Target, the type VI secretion system secreted protein Hcp from Vannielia litorea: MSSGMYMKIEGPNVDGQSKAEGYENWINIESFSLGATQPGRYTTGKEGATKGICTPHDVMVTKETDSSTHMLWNRCFGGEHFKTVKIEVVASVKNKLEPYFRVTLTDAIVSSISGGGAGGGENNMMETLSWNYADILVEYAPKDNTGAMQAFKPAGYNVQTGKHY

Starting binder, 78 residues: SPKIEALEEMLEIVEEIPELEQYRKEVEELLEFLRKGEEGIDEGGVKLQIMMLFANLQQFISPEIFDKLGEKVSKAMN

Co-folded model of the target and the binder:
């Protein structure tokens, strides 16, 4: 079972309210979803469509309203980029939080944000935002026979070059 | 094929968990695509799509199911 999901935003920094050891000031998130589609199939007629090229979609994140909220709304209105956005899914290993799933977005903008405003002051209000980005890297650390996490395996895509890595 | 094996296991999982129905079509379409065996497939794109599906499923499945699926996903990344 995961012990939590955390998001870190840099360039400029946007602090959340996490107090978890190793994730201090990260943003607590409730969920995220990634999306990608293969190109549509050929239309009728001759061959010619590029096939097998995966096109990633914006990343969706759901979180409680917190200290990051006002900056995320301001940047969405302004259309300004963040250098990196990291999402890490962690497990408790020997009383320490260790990531086993990581997502890194490069040159990211908040493409949408919706949800509860800050007017009520309730920390349990929820908001949903989407990230558009120039590059996405997804990493997973598999476990070996003993349950130990191994090196991360990567899968990435650069939107500007159109290349997977 | 490791990619097909990973997707076959994903399909079994999404069929049994109602919250994952939204991913069934994507899994089925990717599986159908790979089974055609066409040349020139963007292997990196398929790897990314498998990894994204795996990440999305993570919050809905038990650690035991996640680790078992992860073994197949890991082989699909080689």
């Amino acid at each position: 079972m995961s012990s939590g999901m955390y998001m870190k935003i840099e360039g400029p920094n946007v602090d959340g309210q996490s107090k978890a050891e190793g994730y201090e000031n990260w943003i607590n998130i409730e969920s995220f979803s990634l999306g990608a589609t293969q190109p549509g199939r050929y239309t009728t007629g001759k061959e010619g469509a590029t096939k097998g090229i995966c096109t990633p979609h914006d990343v969706m994140v759901t979180k409680e309203t917190d200290s990051s909220t006002h900056m995320l709304w301001n940047r969405c209105f302004g259309g300004e980029h963040f250098k990196t956005v990291k999402i890490e899914v962690v497990a408790s290993v020997k009383n320490k939080l260790e990531p086993y799933f990581r997502v890194t977005l490069t040159d990211a903008i908040v493409s949408s944000i919706s949800g509860g405003g800050a007017g009520g002051g309730e920390n349990n209000m929820m908001e949903t935002l989407s990230w558009n980005y120039a590059d996405i890297l997804v990493e997973y650390a598999p476990k070996d026979n003993t349950g130990a996490m191994q090196a991360f395996k990567p899968a990435g895509y650069n939107v500007q070059t159109g290349k997977h890595y | 094929s490791p990619k097909i094996e990973a997707l076959e296991e994903m399909l079994e999982i999404v069929e049994e968990i109602p919250e994952l129905e939204q991913y069934r079509k994507e899994v089925e379409e990717l599986l159908e695509f790979l089974r055609k065996g066409e040349e020139g497939i963007d292997e990196g794109g398929v790897k990314l799509q498998i990894m994204m599906l795996f990440a999305n499923l993570q919050q809905f499945i038990s650690p035991e199911i996640f680790d078992k699926l992860g073994e197949k996903v890991s082989k699909a990344m080689n």

The site was a set of target strands and adjoining loops, with exposed nonpolar and aromatic residues including Phe32, Leu34, Tyr100, Phe101, Val138 and Tyr140. Binder helix 3 lay across it, while helix 4 reached toward target Pro142, Lys143 and Lys153. Every structure and binding outcome described here was computed, not measured. Each mutant was a set of binder replacements made on the running best, initially the starting design.

The first mutant was p.Glu26Phe + p.Val46Ile + p.Gly70Ile, at positions that had only grazed target Ala36, Gln38 and Tyr140, respectively. Here the replacements lowered predicted binding sharply. No reliable pose emerged. All three added nonpolar bulk, perhaps where there was little room, but none could be blamed individually.

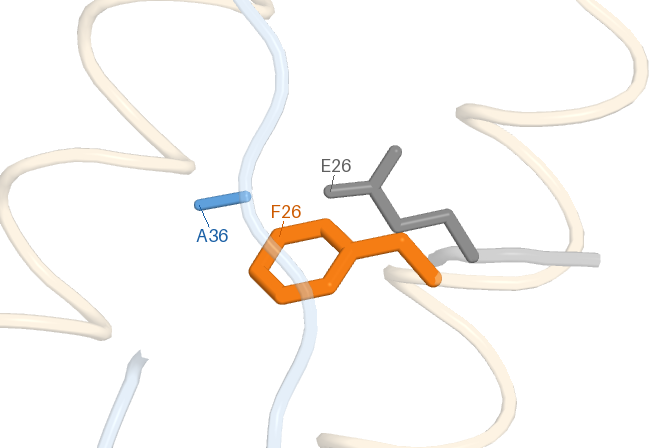
Close-up of p.Glu26Phe near target Ala36, overlaid on the earlier pose, with the old side chain gray, the new one orange and target residues blue. In every panel, a dashed line is a polar contact in that particular model; the discussion ignores those that don't recur across predictions.

In p.Asp42His + p.Gly45His + p.Asp67Ala, loop residue Asp42 had hydrogen-bonded to target His164, Gly45 had brushed target Gln38, Cys54 and His164, and Asp67 had formed a salt bridge with target Lys143. The predicted effect on binding was a large reduction. The binder could not be placed with confidence, plausibly because both acidic anchors were gone or histidine crowded position 45.

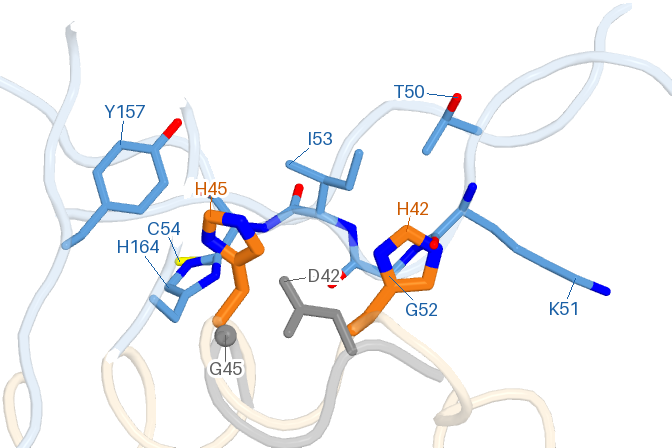
p.Asp42His + p.Gly45His overlaid on the earlier pose, near target Ile53, Cys54, Tyr157 and His164.

Next came p.Gln49Tyr + p.Asn56Val + p.Gly70Ser. On helix 3, Gln49 had hydrogen-bonded to target Gln38, and Asn56 to the backbone of target Leu34; Gly70 had skimmed target Tyr140. For this mutant, predicted binding was lower. The pose shifted, with Tyr49 against target Cys54 and Val56 hardly reaching Leu34. Ser70 gained a hydrogen bond to Tyr140, which apparently did not repay the lost ones.

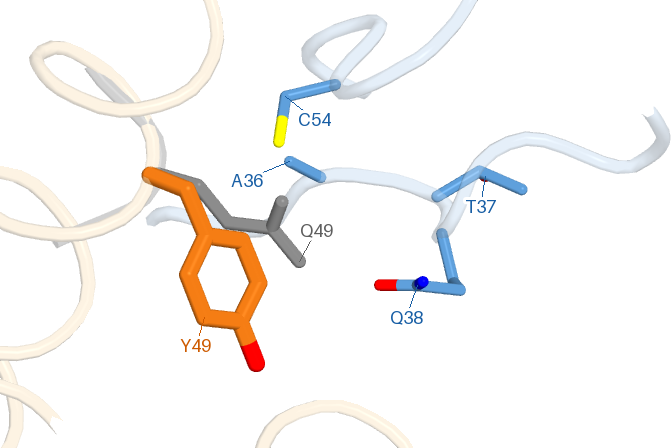
p.Gln49Tyr with target Ala36, Thr37, Gln38 and Cys54.

Before p.Leu48Phe + p.Asn56Phe, Leu48 had rested on target Ala155, Gly156, Tyr157 and His164, and Asn56 on target Ser33 and Leu34. Under these replacements, the modelled interface became weaker. Phe48 additionally reached target Ile136, but Phe56 made little contact and could not hydrogen-bond. The binder moved, and its Met52, Phe54 and Ala55 lost packing, suggesting that the rings had unseated helix 3.

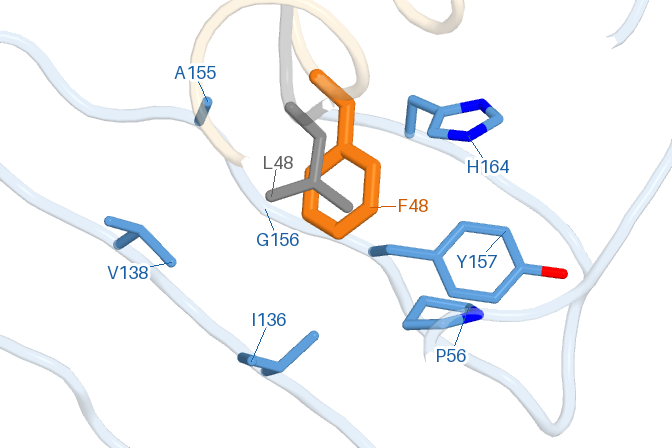
p.Leu48Phe with target Ile136, Ala155, Gly156, Tyr157 and His164.

In p.Pro2Ala + p.Gly44Ala, Pro2 on helix 1 had no lasting target contact, and Gly44, early in helix 3, had just reached target His164. According to the prediction, the pair made the binder better at holding the target, and it became the running best. Ala2 stayed clear, while Ala44 packed against target His164 and Tyr165. A methyl group that filled a gap and favored a helix was the likelier explanation, though it was not tested alone.

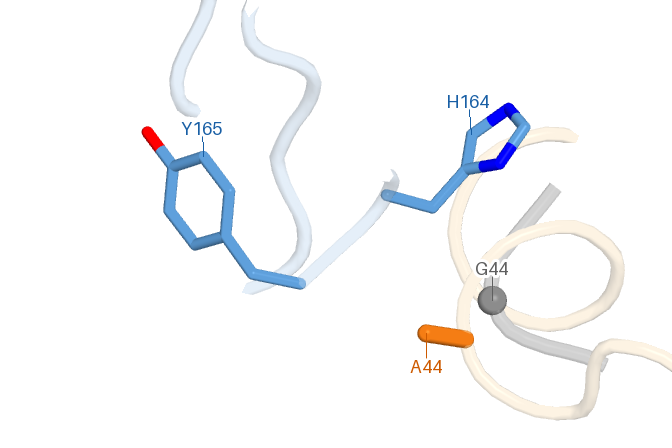
p.Gly44Ala with target His164 and Tyr165.

The mutant p.Met51Val + p.Met52Asn + p.Asp67Tyr changed the middle of helix 3 and the salt bridge to target Lys143. Met51 had lain on target Phe101, Val138 and Tyr140, and Met52 on target Leu34, Gly35 and Pro56. This variant was predicted to be a far weaker binder than the running best. It had no dependable pose. Valine probably lacked reach, asparagine suited the nonpolar patch poorly, and tyrosine supplied no charge.

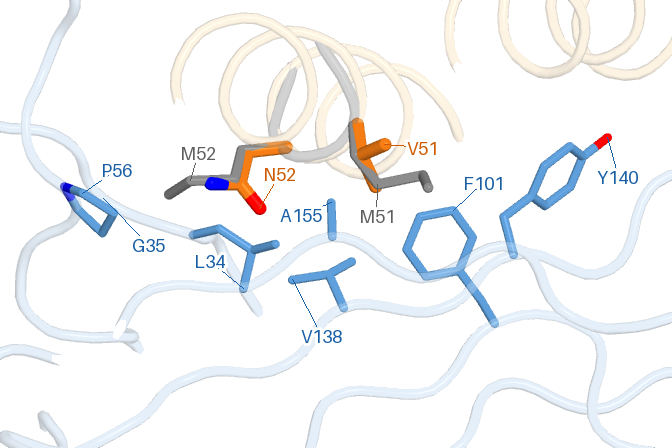
p.Met51Val + p.Met52Asn overlaid on the earlier pose, near target Leu34, Pro56, Phe101, Val138 and Tyr140.

With p.Glu29Asp + p.Lys36Ala + p.Gln58Ile, the outgoing Glu29 and Gln58 had hydrogen-bonded to target Gln38 and Tyr100, respectively; Lys36 had no steady partner. Here the replacements raised predicted binding, and all three were carried forward. Asp29 only brushed target Tyr42 and binder Ala36 stayed clear, but Ile58 packed on target Phe101. Binder Ala55 and Gln59 also settled against target Phe32. The aromatic patch may have preferred a hydrocarbon side chain to an amide.

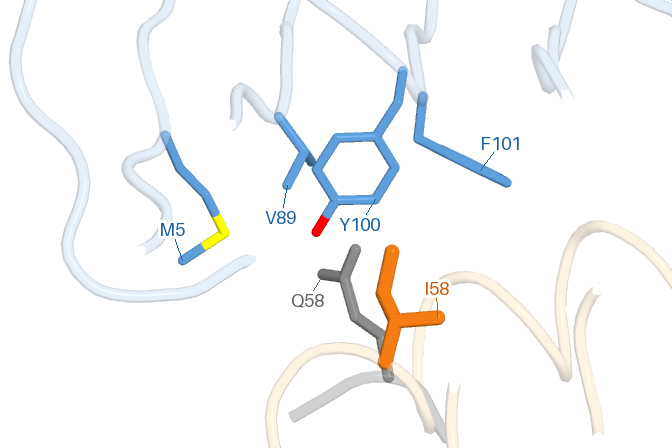
p.Gln58Ile with target Met5, Val89, Tyr100 and Phe101.

For p.Asp29Tyr + p.Leu48Met + p.Met52Tyr, Asp29 had been marginal, Leu48 had covered target Pro56, Val138, Ala155, Gly156 and His164, and Met52 had covered target Leu34 through Ala36 and Pro56. The computed effect on binding was a steep reduction. Tyr29 met target Arg41, and Tyr52 kept the old contacts and hydrogen-bonded to target Tyr133. Met48, however, moved to target Cys54, Pro56 and Tyr157, and binder Asp42 lost its bond to His164. Loosening that end probably outweighed the gains.

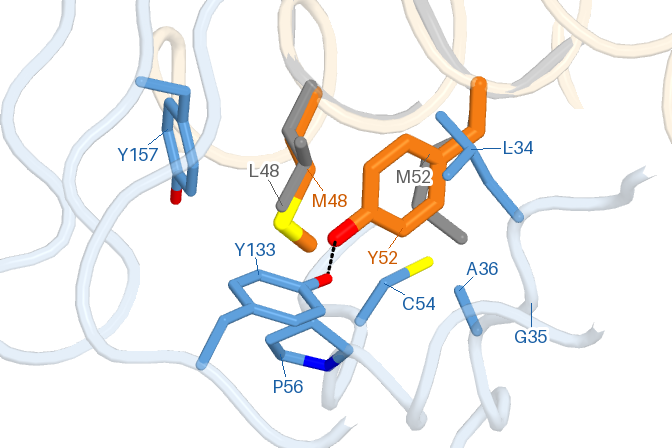
p.Leu48Met + p.Met52Tyr, with the old binder overlaid on the new pose, near target Leu34, Cys54, Pro56, Tyr133 and Tyr157.

In p.Asp42Gly + p.Met51Phe + p.Asn56Thr, Asp42 and Asn56 had hydrogen-bonded to target His164 and Leu34, while Met51 had packed on target Phe101 and Val138 through Tyr140. For this mutant, predicted binding was much lower. No trustworthy pose remained. Removing polar anchors on both sides of the nonpolar center could have explained that, whatever the phenylalanine did.

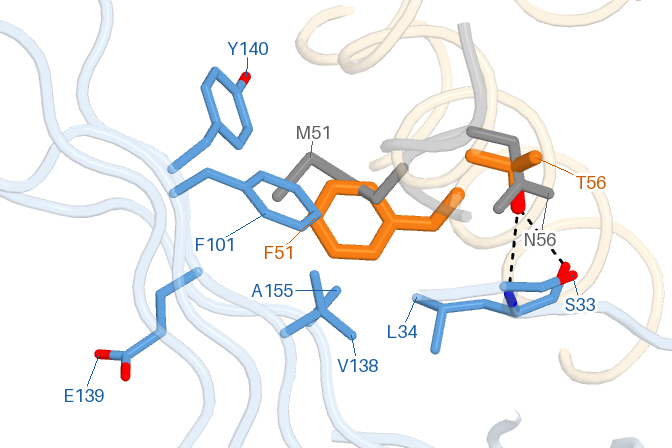
p.Met51Phe + p.Asn56Thr with target Leu34, Phe101, Val138 and Tyr140.

The mutant p.Met51Tyr + p.Asn56Tyr + p.Phe66Leu changed the same Met51 and Asn56, along with Phe66 on helix 4, which had leaned on target Tyr100 and Tyr140. Under these replacements, the predicted interface became neither appreciably stronger nor weaker, and the running best stood. Tyr56 only grazed target Phe32, and Leu66 kept Tyr100. Tyr51 packed on target Val138, Tyr140 and Lys153 through Ala155, and hydrogen-bonded to the Lys153 backbone. That bond may have offset the one lost at position 56.

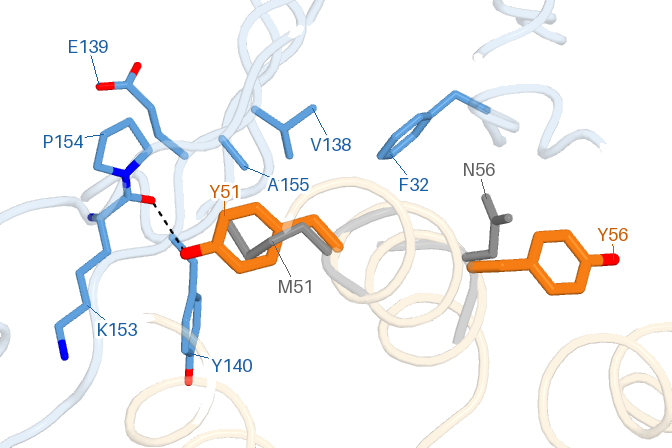
p.Met51Tyr + p.Asn56Tyr with target Phe32, Val138, Tyr140 and Lys153 through Ala155.

Before p.Leu30Phe + p.Ala44Ile + p.Gln59Trp, Leu30 had skimmed target Tyr42 and Ile53, and Ala44 had sat against target His164 and Tyr165. Gln59 had packed on target Met5 and Phe32 and hydrogen-bonded to the Phe32 backbone. According to the prediction, the mutant was far worse at holding the target. Its placement was uncertain, perhaps because isoleucine or tryptophan overfilled a close-fitting site.

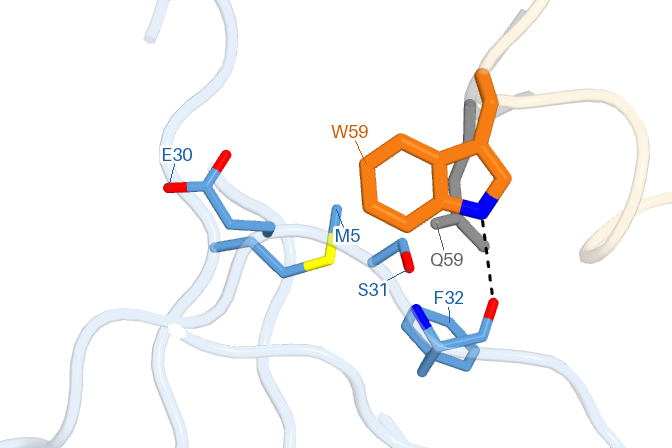
p.Gln59Trp with target Met5, Glu30, Ser31 and Phe32.

In p.Gly45Tyr + p.Gly70Met + p.Ser74Tyr, Gly45 had lain near target Ile53 and His164, the Gly70 backbone had hydrogen-bonded to target Tyr140, and Ser74 had touched target Pro142. This variant was modelled as a much weaker binder. Tyr45 packed on target Gln38 and Cys54, Met70 on Tyr140, and Tyr74 on Pro142. Yet the pose shifted and binder Ala44 and Leu48 lost contacts, as though the added bulk had propped the helices away.

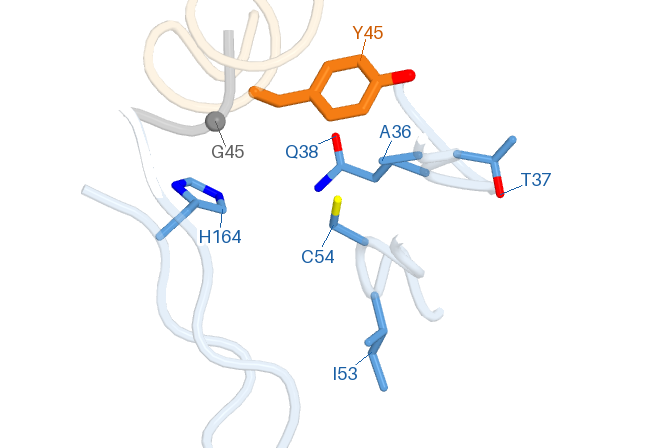
p.Gly45Tyr with target Gln38, Ile53, Cys54 and His164.

The pair p.Glu26Asp + p.Asn56Ala shortened a residue that had brushed target Ala36 and another that had bonded to the target Leu34 backbone. Here predicted binding fell sharply. Neither new residue held a contact, binder Met51 and Phe54 left target Phe101, and binder Ala55 left target Phe32. The asparagine had probably helped seat helix 3.

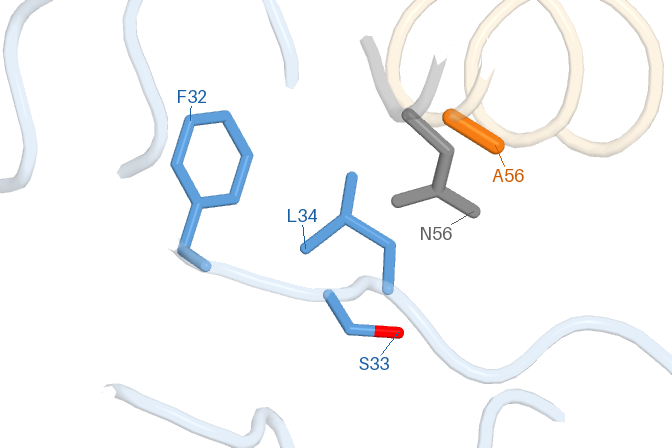
p.Asn56Ala with target Phe32, Ser33 and Leu34.

In p.Glu26Asp + p.Val46Leu + p.Asn78Ser, Glu26 was again shortened; Val46 had packed on target Ile53, and the terminal Asn78 had hydrogen-bonded to target Lys153. The predicted effect on binding was about neutral, and nothing was carried forward. Asp26 and Leu46 had no steady partners, and Ser78 scarcely reached Lys153. These contacts seemed dispensable, which pointed to p.Asn56Ala as the main cause of the preceding loss.

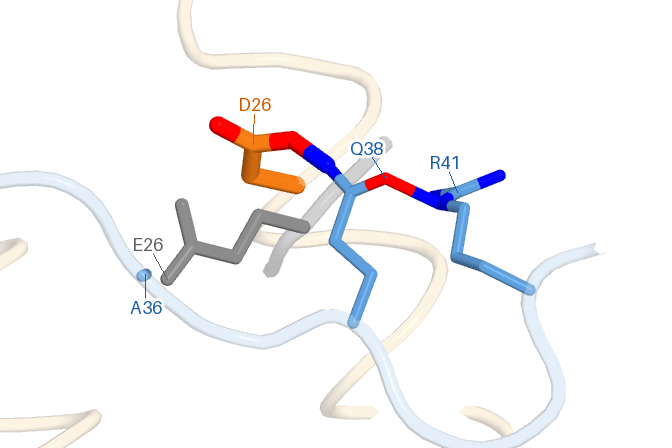
p.Glu26Asp with target Ala36, Gln38 and Arg41.

With p.Asp29Asn + p.Ala44Glu + p.Val46Gln, Asp29 had grazed target Tyr42, Ala44 had packed on target His164 and Tyr165, and Val46 on target Ile53. For this mutant, computed binding was lower. Asn29 and Gln46 made no lasting contact, and Glu44 kept only His164. A long, charged side chain probably suited that aromatic spot less well than alanine.

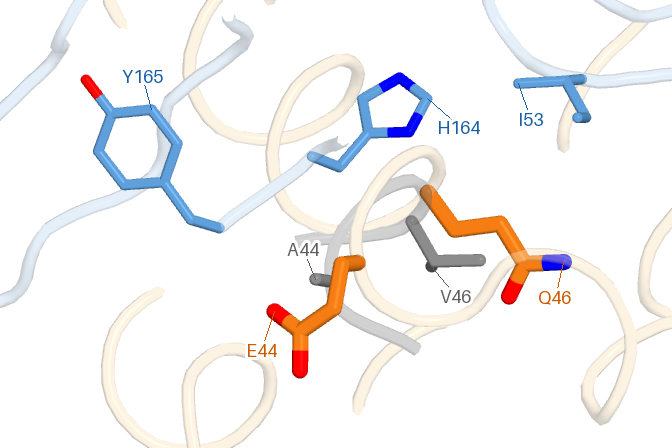
p.Ala44Glu + p.Val46Gln with target Ile53, His164 and Tyr165.

The pair p.Leu30Phe + p.Gln59Arg replaced the peripheral Leu30 and the Gln59 that had engaged target Met5 and Phe32. Under these replacements, the modelled interface was about as strong as before, so the running best stayed. Phe30 brushed target Gln38, and Arg59 packed on target Ser31. The glutamine's backbone bond appeared nonessential, and the tolerance of Phe30 suggested that Ile44 or Trp59 had caused the earlier loss of the pose.

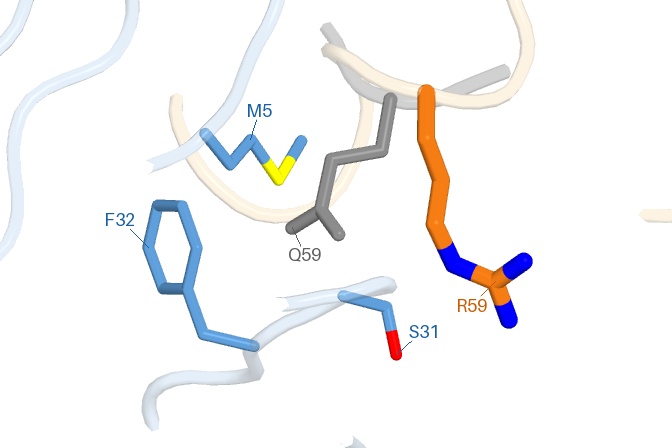
p.Gln59Arg with target Met5, Ser31 and Phe32.

In p.Ala55Gly + p.Phe66Leu + p.Ser74Ala, Ala55 had packed on target Phe32, Leu34 and Phe101, Phe66 on target Tyr100 and Tyr140, and Ser74 on target Pro142. According to the prediction, the mutant was better at holding the target, and it became the running best. Gly55 made only glancing contact, Leu66 kept Tyr100, and Ala74 packed on Pro142 and target Lys153. Binder Met51 gained target Ala155, and Ile58 gained Tyr100. Smaller side chains may have let the helices settle, but with other contacts lost, the cause was unclear.

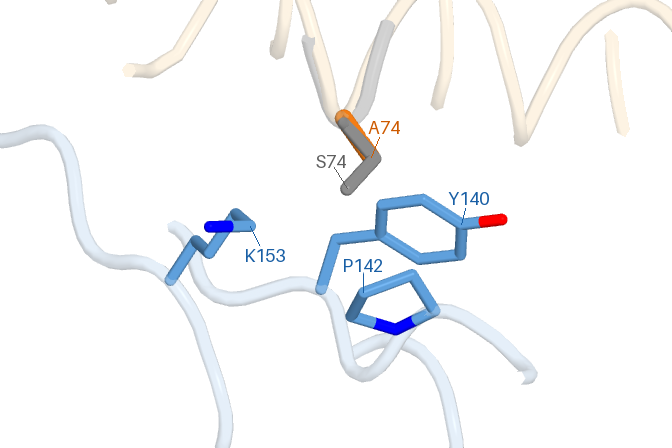
p.Ser74Ala with target Tyr140, Pro142 and Lys153.

That mutant was the best overall, with a confidently modelled interface and predicted binding far above that of the start. It carried p.Pro2Ala + p.Glu29Asp + p.Lys36Ala + p.Gly44Ala + p.Ala55Gly + p.Gln58Ile + p.Phe66Leu + p.Ser74Ala.

Final binder: SAKIEALEEMLEIVEEIPELEQYRKEVEDLLEFLRAGEEGIDEAGVKLQIMMLFGNLIQFISPEILDKLGEKVAKAMN

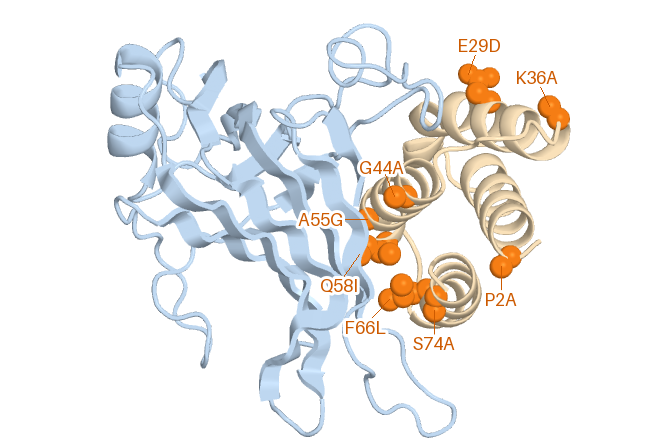
The final complex, with the target pale blue, the binder pale orange and side chains that differ from the start as orange spheres.

The predictions favored a nonpolar face on binder helix 3: Leu48 against target Ala155 through Tyr157, Met51 against target Val138 and Tyr140, Met52 against target Leu34, and Phe54 and Ile58 against target Phe101. Tyrosine at position 51 was tolerated in one combination. Around that face, they favored binder Asp42 for target His164, Asp67 for target Lys143, and Asn56 for the target Leu34 backbone, a bond given up without cost only when another backbone bond appeared.

They also favored small binder residues where the helices came close to the target: alanine at 44 and 74, and glycine at 45, 55 and 70, with a modest leucine at 66. Because replacements always came in groups, each preference was an inference. The changes to avoid were bulk at those close positions, shortening the central methionines, and removing polar anchors without compensation, even when the new side chain made extra contacts of its own.